# Designing a minibinder against a Sodalis single-stranded DNA-binding protein

The binder covers a short, largely hydrophobic helix on the Sodalis single-stranded DNA-binding protein, along with a neighbouring strand and loops bearing charged side chains. It is a 94-residue helical minibinder that makes contact mainly through its second and third helices.

Target sequence: MNPGTSSPSESAEQPVTTLSGVITKSPSRIKNTAGRPMVKATILAESKKRSAYPLTVVGFDIMALELMAHLRGERLTVTGRMEWNGGYSLIADRIVSMS

Starting binder sequence: SPDGISEEEARRRVKKVKRVRIRFIRADGDERIFEELLRALRKLPRKPRRALVQIVLTVLEALKAERAAGPEKYSKEDRIRTLEKLARKKMAKV

In silico complex, binder last:
């Protein structure tokens, strides 16, 4: 048994995913988030297994700024966790601008 | 005086404009300056950090709108789109 057994809540989260794509809908601020900065954008996510597909990317706090600094047509690589809320969104933990 | 600005205030205004235009144009590898801003924000406690992030988001929104309507509307992207429109018009007449 490894020392420092982590809390069970961490094991219930979605796996970390890394996707690349071109922004097809400009990043825009989401308001009424109780002081939590939030920005969303849409990318055309590239996949090795299927055709490219539209995917909502969401950035909170610092990630909101990083996402907002991009424009439609720019390419980025996003690492984060998928979240289901009436549709899949990638909650960004890291963004690397590829443009 | 109320209408006069000090040399320090003038420097702040130039610094503010330079910072925003450089960071949000993103045309010339301004990622380093943006990373420096993010690094500075990460050193703040959560509440003031979130408040400043909201303010910066408001500024970004205003600058993107100004870019579409003012001098920034002639960015590289806008110039490329204009050239593409002209090229399509020429091809349609052929």
């Amino acid at each position: 048994m490894n020392p420092g057994t982590s809390s069970p809540s961490e094991s219930a989260e979605q796996p970390v995913t890394t996707l690349s794509g071109v922004i097809t809908k400009s990043p825009s601020r989401i308001k009424n988030t109780a002081g939590r900065p939030m920005v969303k954008a849409t990318i055309l996510a590239e996949s090795k297994k299927r055709s490219a597909y539209p995917l909502t990317v969401v950035g909170f706090d610092i990630m909101a700024l990083e996402l907002m600094a991009h424009l439609r047509g720019e390419r980025l690589t996003v690492t984060g966790r998928m979240e289901w809320n009436g549709g899949y969104s990638l909650i960004a933990d890291r963004i690397v601008s590829m443009s | 005086s109320p209408d006069g600005i000090s040399e320090e205030e003038a420097r702040r205004r130039v610094k503010k404009v330079k910072r925003v235009r450089i960071r949000f144009i993103r045309a010339d590898g301004d990622e380093r300056i943006f990373e420096e801003l993010l690094r500075a924000l990460r050193k703040l406690p959560r509440k003031p950090r979130r408040a400043l992030v909201q303010i910066v988001l408001t500024v970004l929104e205003a600058l993107k709108a100004e870019r579409a309507a003012g001098p920034e509307k002639y960015s590289k992207e806008d110039r490329i789109r204009t050239l593409e429109k002209l090229a399509r018009k020429k091809m349609a007449k052929v």

Structures and binding effects here are a model's predictions, presumably reasonable but never measured. Every mutation is made in the binder, and each trial is compared with the parent, the best design up to that point.

## Trial 1

In helix 3, Leu60 rests on target Met68 and Arg67 on target Leu71. What follows from changing leucine 60 to isoleucine and arginine 67 to glutamine?

Result: Computed binding goes down, and the parent stays. No reliable pose emerges. Isoleucine's branching near the backbone may fit Met68 poorly, but either mutation could be responsible.

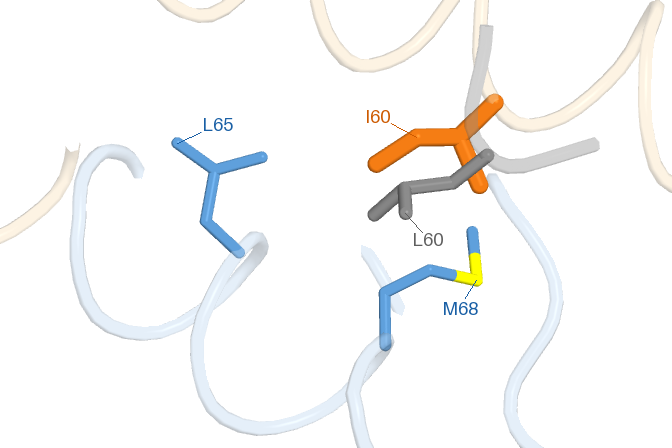
Leucine 60 to isoleucine near target Leu65 and Met68, with the old side chain gray, the new one orange and target residues blue. In every panel, a dashed line is a polar contact in that particular model; the text follows the consensus of the predictions, so the two can differ.

## Trial 2

Thr58 in helix 3 hydrogen-bonds to target Arg29, while Lys90 in helix 4 makes no lasting contact. How does threonine 58 to serine with lysine 90 to leucine fare?

Result: Predicted binding is improved, and both mutations carry forward. Serine's hydroxyl keeps the hydrogen bond, and Leu90 stays off the target. The contacts do not explain the gain.

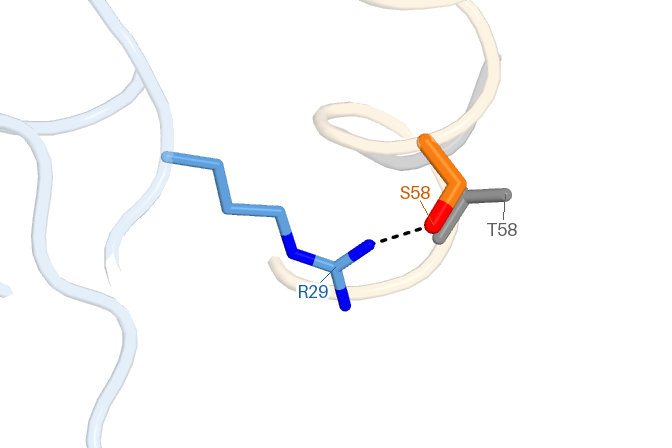
Threonine 58 to serine beside target Arg29.

## Trial 3

Arg42 in helix 2 touches target Ile62 and pairs with target Glu66. Leu57 in helix 3 nestles among target Arg29, Val39, Ala64, Leu65 and Met68. What do arginine 42 to valine and leucine 57 to valine do?

Result: The pair is expected to reduce affinity sharply and is dropped. The model cannot place the binder with confidence. Valine cannot form a salt bridge and may underfill the pocket, so both mutations are suspects.

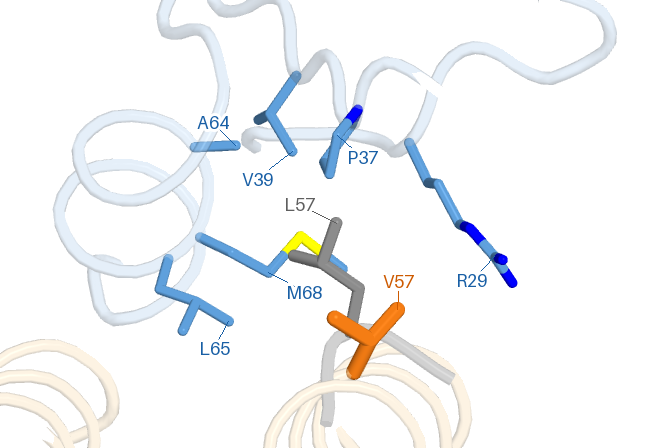
Leucine 57 to valine, overlaid on the parent's pose, among target Val39, Ala64, Leu65 and Met68.

## Trial 4

Leu41 in helix 2 contacts target Ile62. Lys64 in helix 3 touches target Met68 and Leu71 and hydrogen-bonds to the backbone of Met68 and His70. What happens with leucine 41 to valine and lysine 64 to glutamine?

Result: The variant scores far below the parent, with no dependable pose. Valine shortens a hydrophobic contact, while glutamine lacks the charge that suits backbone carbonyls at a helix's end. Either loss could matter.

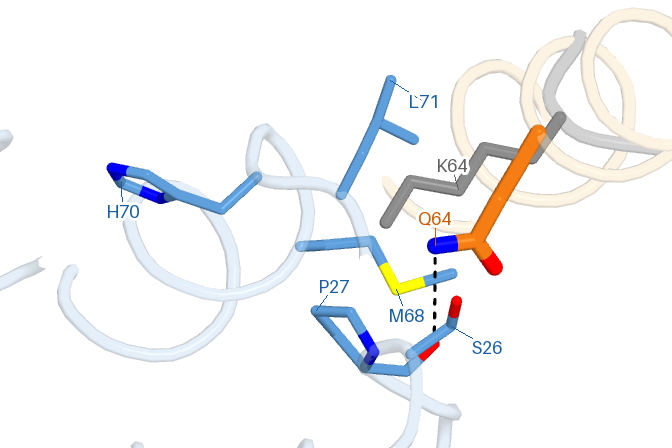
Lysine 64 to glutamine near target Met68, His70 and Leu71.

## Trial 5

Arg49 in helix 3 lies against target Ile62. What is the effect of arginine 49 to lysine?

Result: Computed binding falls steeply, leaving the pose uncertain and the parent in place. Both residues are positive, so arginine's reach or its broad, flat guanidinium group probably matters here.

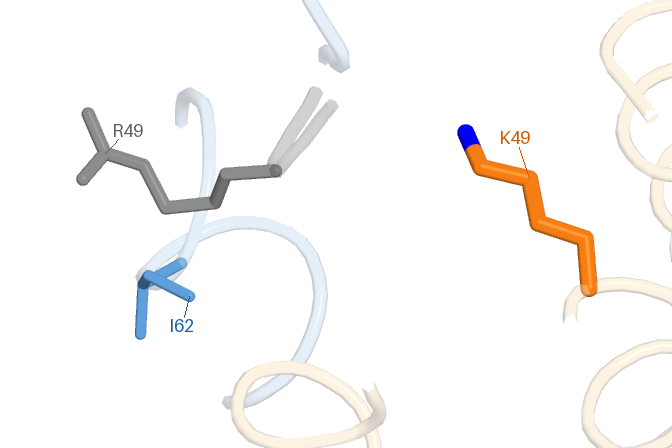
Arginine 49 to lysine, overlaid on the parent's pose, beside target Ile62.

## Trial 6

Leu60 sits on target Met68, and Arg67 only grazes target Leu71. How about leucine 60 to arginine with arginine 67 to glutamine?

Result: This is predicted to be strongly deleterious and is discarded, with no convincing placement. The drop exceeds that in trial 1, which shares Gln67. That suggests a charge suits position 60 less than isoleucine does, although the parents differ.

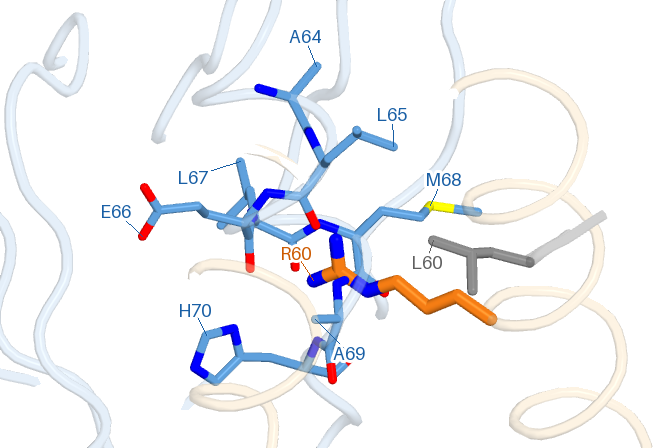
Leucine 60 to arginine, overlaid on the parent's pose, near target Leu65, Met68 and Ala69.

## Trial 7

Arg42 spans target Ile62 and Glu66. What does arginine 42 to glutamine do alone?

Result: Predicted binding is greatly reduced, no clear pose remains, and the parent stands. Glutamine, like the earlier valine, is shorter and uncharged, so a long side chain pairing with Glu66 appears important.

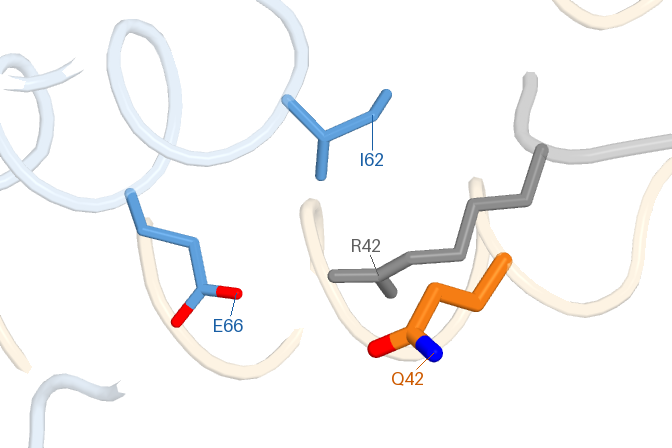
Arginine 42 to glutamine, overlaid on the parent's pose, by target Ile62 and Glu66.

## Trial 8

Leu57 occupies the pocket by target Val39 and Leu65. One turn along, Glu61 forms a salt bridge with target Arg29 and touches target Met68. What comes of leucine 57 to arginine and glutamate 61 to alanine?

Result: The variant scores well below the parent and is set aside without a trustworthy pose. Plausibly, arginine brings charge into a greasy pocket beside Arg29 just as alanine removes that residue's acidic partner.

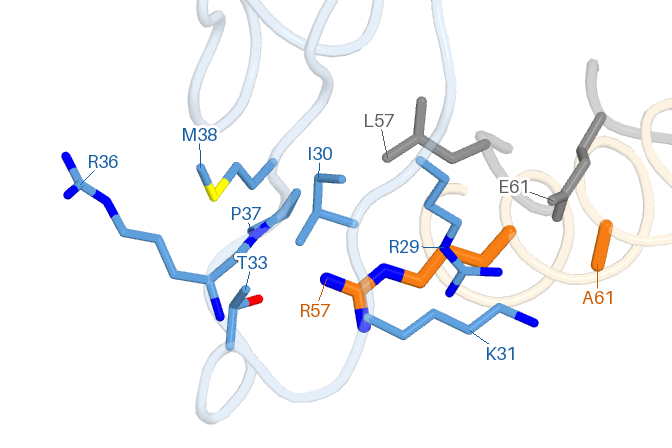
Leucine 57 to arginine and glutamate 61 to alanine, overlaid on the parent's pose, near target Arg29 and Pro37.

## Trial 9

Leu41 has a single target partner, Ile62. How does leucine 41 to alanine compare with the parent?

Result: It is expected to reduce affinity greatly and is not kept. The placement is unreliable. As with valine in trial 4, lost bulk may leave Ile62 uncovered or loosen the binder's own helices.

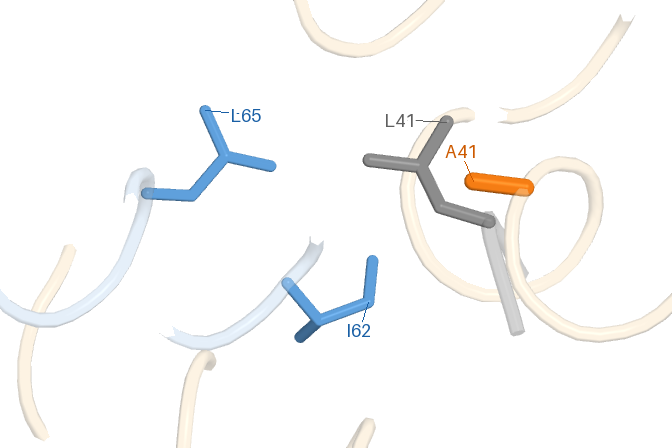
Leucine 41 to alanine near target Ile62 and Leu65.

## Trial 10

Leu38 in helix 2 leans on target Leu65 and Glu66, while Glu61 meets target Arg29 and Met68. What do leucine 38 to lysine and glutamate 61 to leucine bring?

Result: Computed binding goes far down, no pose is secure, and the parent remains. A charge against Leu65 and a lost salt bridge to Arg29 are both plausible causes.

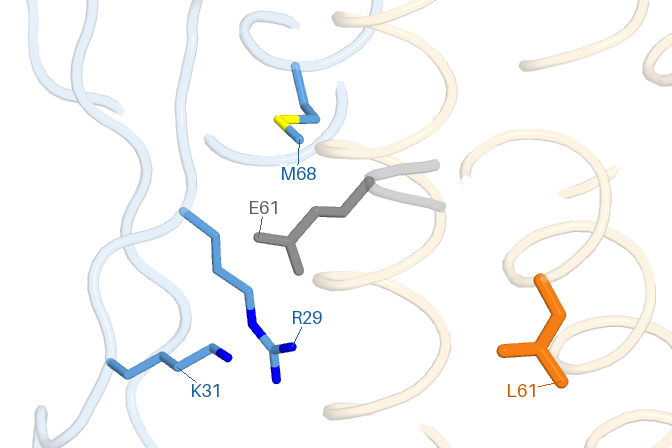
Glutamate 61 to leucine, overlaid on the parent's pose, near target Arg29 and Met68.

## Trial 11

Glu61 pairs with target Arg29 while brushing target Met68. What happens with glutamate 61 to aspartate?

Result: Predicted binding is reduced, so glutamate stays. Asp61 keeps the salt bridge but loses Met68. Binder Lys64 also loses its hydrogen bonds to the target's Met68 and His70 backbone, which binder Arg79 takes over. Position 61 seems to need length as well as charge.

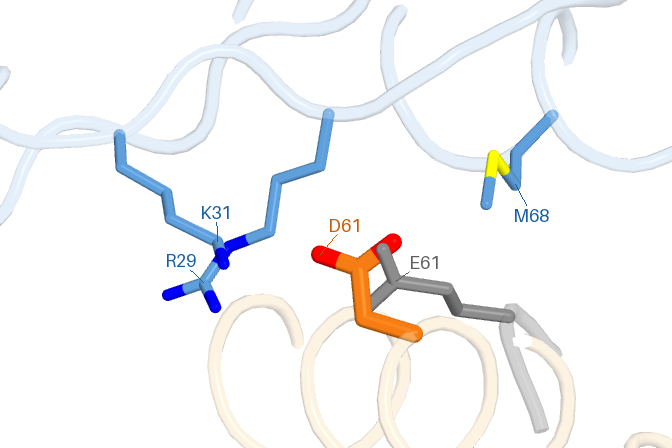
Glutamate 61 to aspartate near target Arg29 and Met68.

## Trial 12

Arg50 in helix 3 touches target Pro37, forms a salt bridge with target Asp61, and lies against the like-charged target Arg36. What is the effect of arginine 50 to tyrosine?

Result: The mutation is predicted to be beneficial and enters the parent. Tyr50 packs against all three residues, and binder Arg49 now pairs with Asp61, though binder Phe34 loses target Leu65. The neutral ring probably relieves repulsion while preserving packing.

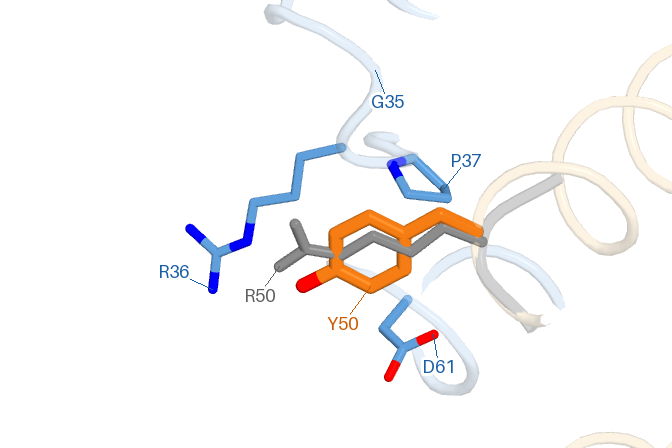
Arginine 50 to tyrosine beside target Arg36, Pro37 and Asp61.

## Trial 13

Pro2 and Asp3, in the binder's opening loop, have no stable target contacts. Do proline 2 to aspartate and aspartate 3 to glutamate matter?

Result: Predicted binding is essentially unchanged, and neither is adopted. The pose shifts and binder Phe34 regains target Leu65, but both new residues remain off the interface.

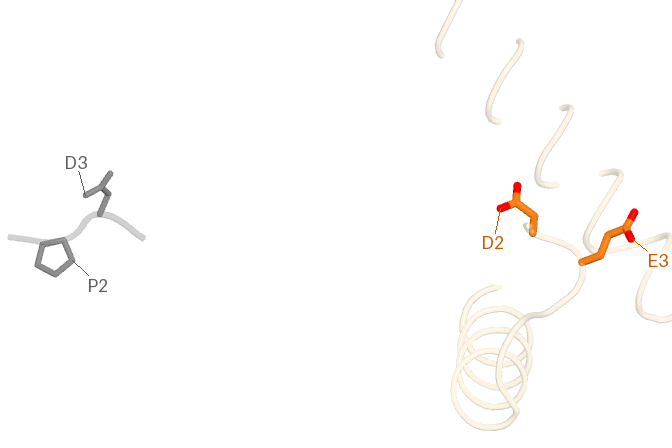
Proline 2 to aspartate and aspartate 3 to glutamate, with the old binder overlaid on the new pose and no target residue near enough to draw.

## Trial 14

Arg19 in helix 1 has no regular target partner, and Val56 in helix 3 touches target Leu65. What follows from arginine 19 to lysine and valine 56 to isoleucine?

Result: The pair is predicted to be roughly neutral, so the parent stays. Lys19 remains clear of the target and Ile56 still meets Leu65. Its extra carbon apparently fits without adding much.

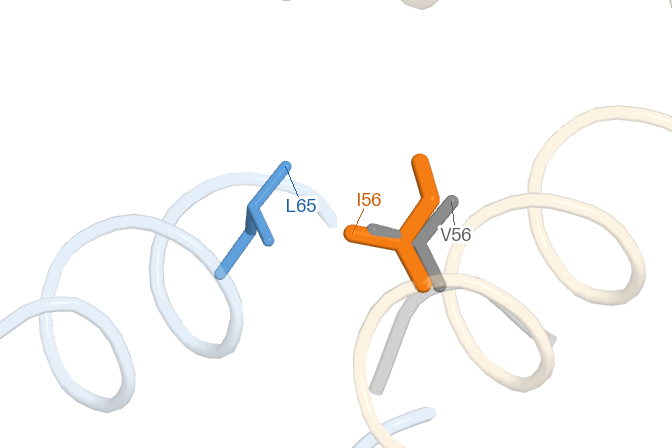
Valine 56 to isoleucine against target Leu65.

## Trial 15

Tyr50 covers target Arg36, Pro37 and Asp61, and Leu57 fills the pocket by target Val39. How do tyrosine 50 to isoleucine and leucine 57 to aspartate fare?

Result: Computed binding drops heavily, the pose is unresolved, and both are rejected. Burying aspartate is probably costly even near Arg29, though losing the ring may contribute.

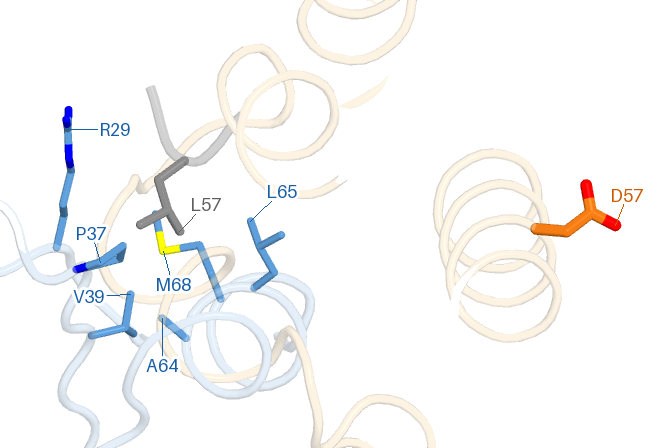
Leucine 57 to aspartate, overlaid on the parent's pose, among target Arg29, Val39, Leu65 and Met68.

## Trial 16

Neither binder Glu35 in helix 2 nor binder Glu66 in helix 3 holds a steady target contact. What do glutamate 35 to arginine and glutamate 66 to methionine do?

Result: Together they are expected to enhance affinity greatly, giving a new parent. Arg35 forms a salt bridge with target Glu66, while Met66 stays off the target. The pose shifts, with binder Phe34 regaining target Leu65 and binder Lys64 losing its packing on target Met68. The new charge pair is a likely contributor, but neither mutation is tested alone.

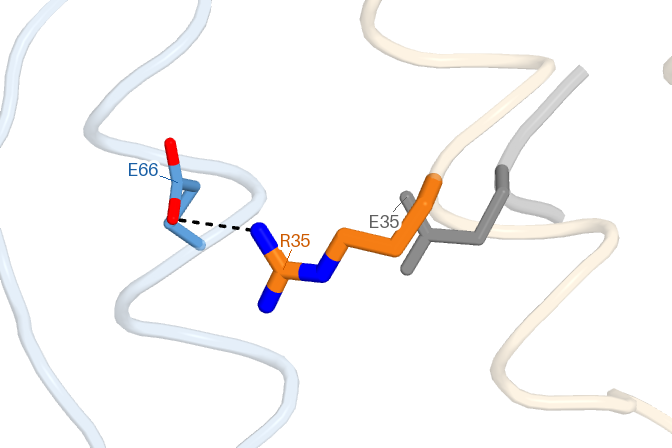
Glutamate 35 to arginine beside target Glu66.

## Trial 17

Ser58 hydrogen-bonds to target Arg29. What does serine 58 to glutamate change?

Result: The variant scores about level with the parent, so serine stays. Glu58 rests against Arg29 without a hydrogen bond or salt bridge, suggesting that this position's hydrogen bond is dispensable.

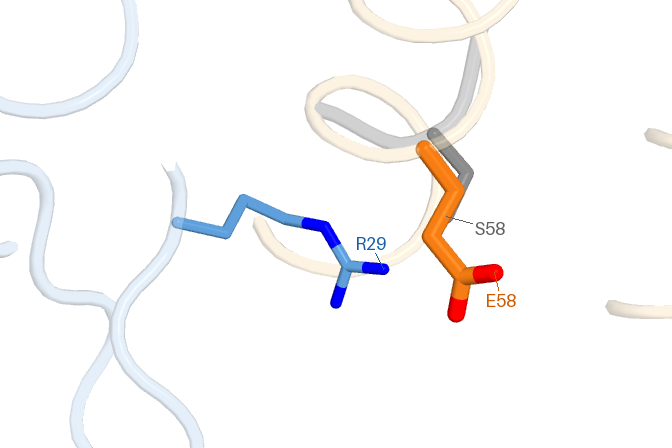
Serine 58 to glutamate beside target Arg29.

## What this target wants from a binder

The best design comes from trial 16. It carries Arg35, Tyr50, Ser58, Met66 and Leu90, has a confidently modelled interface, and scores far above the start in predicted binding.

Final binder sequence: SPDGISEEEARRRVKKVKRVRIRFIRADGDERIFRELLRALRKLPRKPRYALVQIVLSVLEALKAMRAAGPEKYSKEDRIRTLEKLARKLMAKV

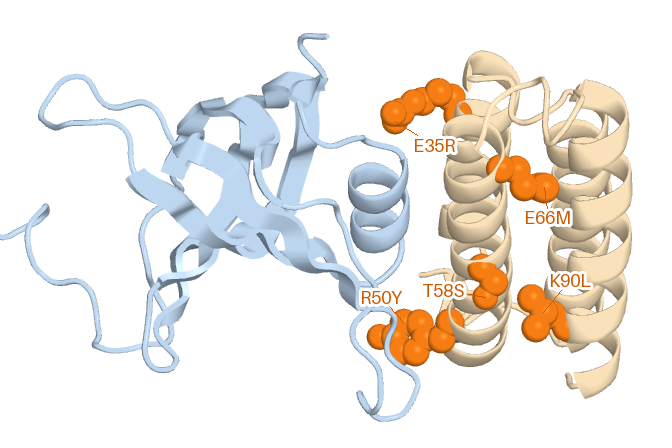
The final complex, with the target pale blue, the binder pale orange and side chains that differ from the start as orange spheres.

The predictions favor full-sized hydrophobic side chains over target Ile62, Leu65 and Met68, supplied by binder leucines 38, 41, 57 and 60 and supported by Phe34 and Val53. Leu57 is central, although among these only Leu41 is mutated alone.

Around that core, they favor long, complementary charges: binder Arg35 and Arg42 for target Glu66, binder Arg49 for target Asp61, and binder Glu61 for target Arg29. Binder Lys64 suits the backbone at the target helix's end, and a neutral ring at position 50 suits target Arg36 and Pro37. Positions 56 and 58 allow some variation.

The predictions argue against shrinking or charging the core leucines, placing a positive residue against target Arg36, and assuming that a shorter side chain of the same charge will do the same job.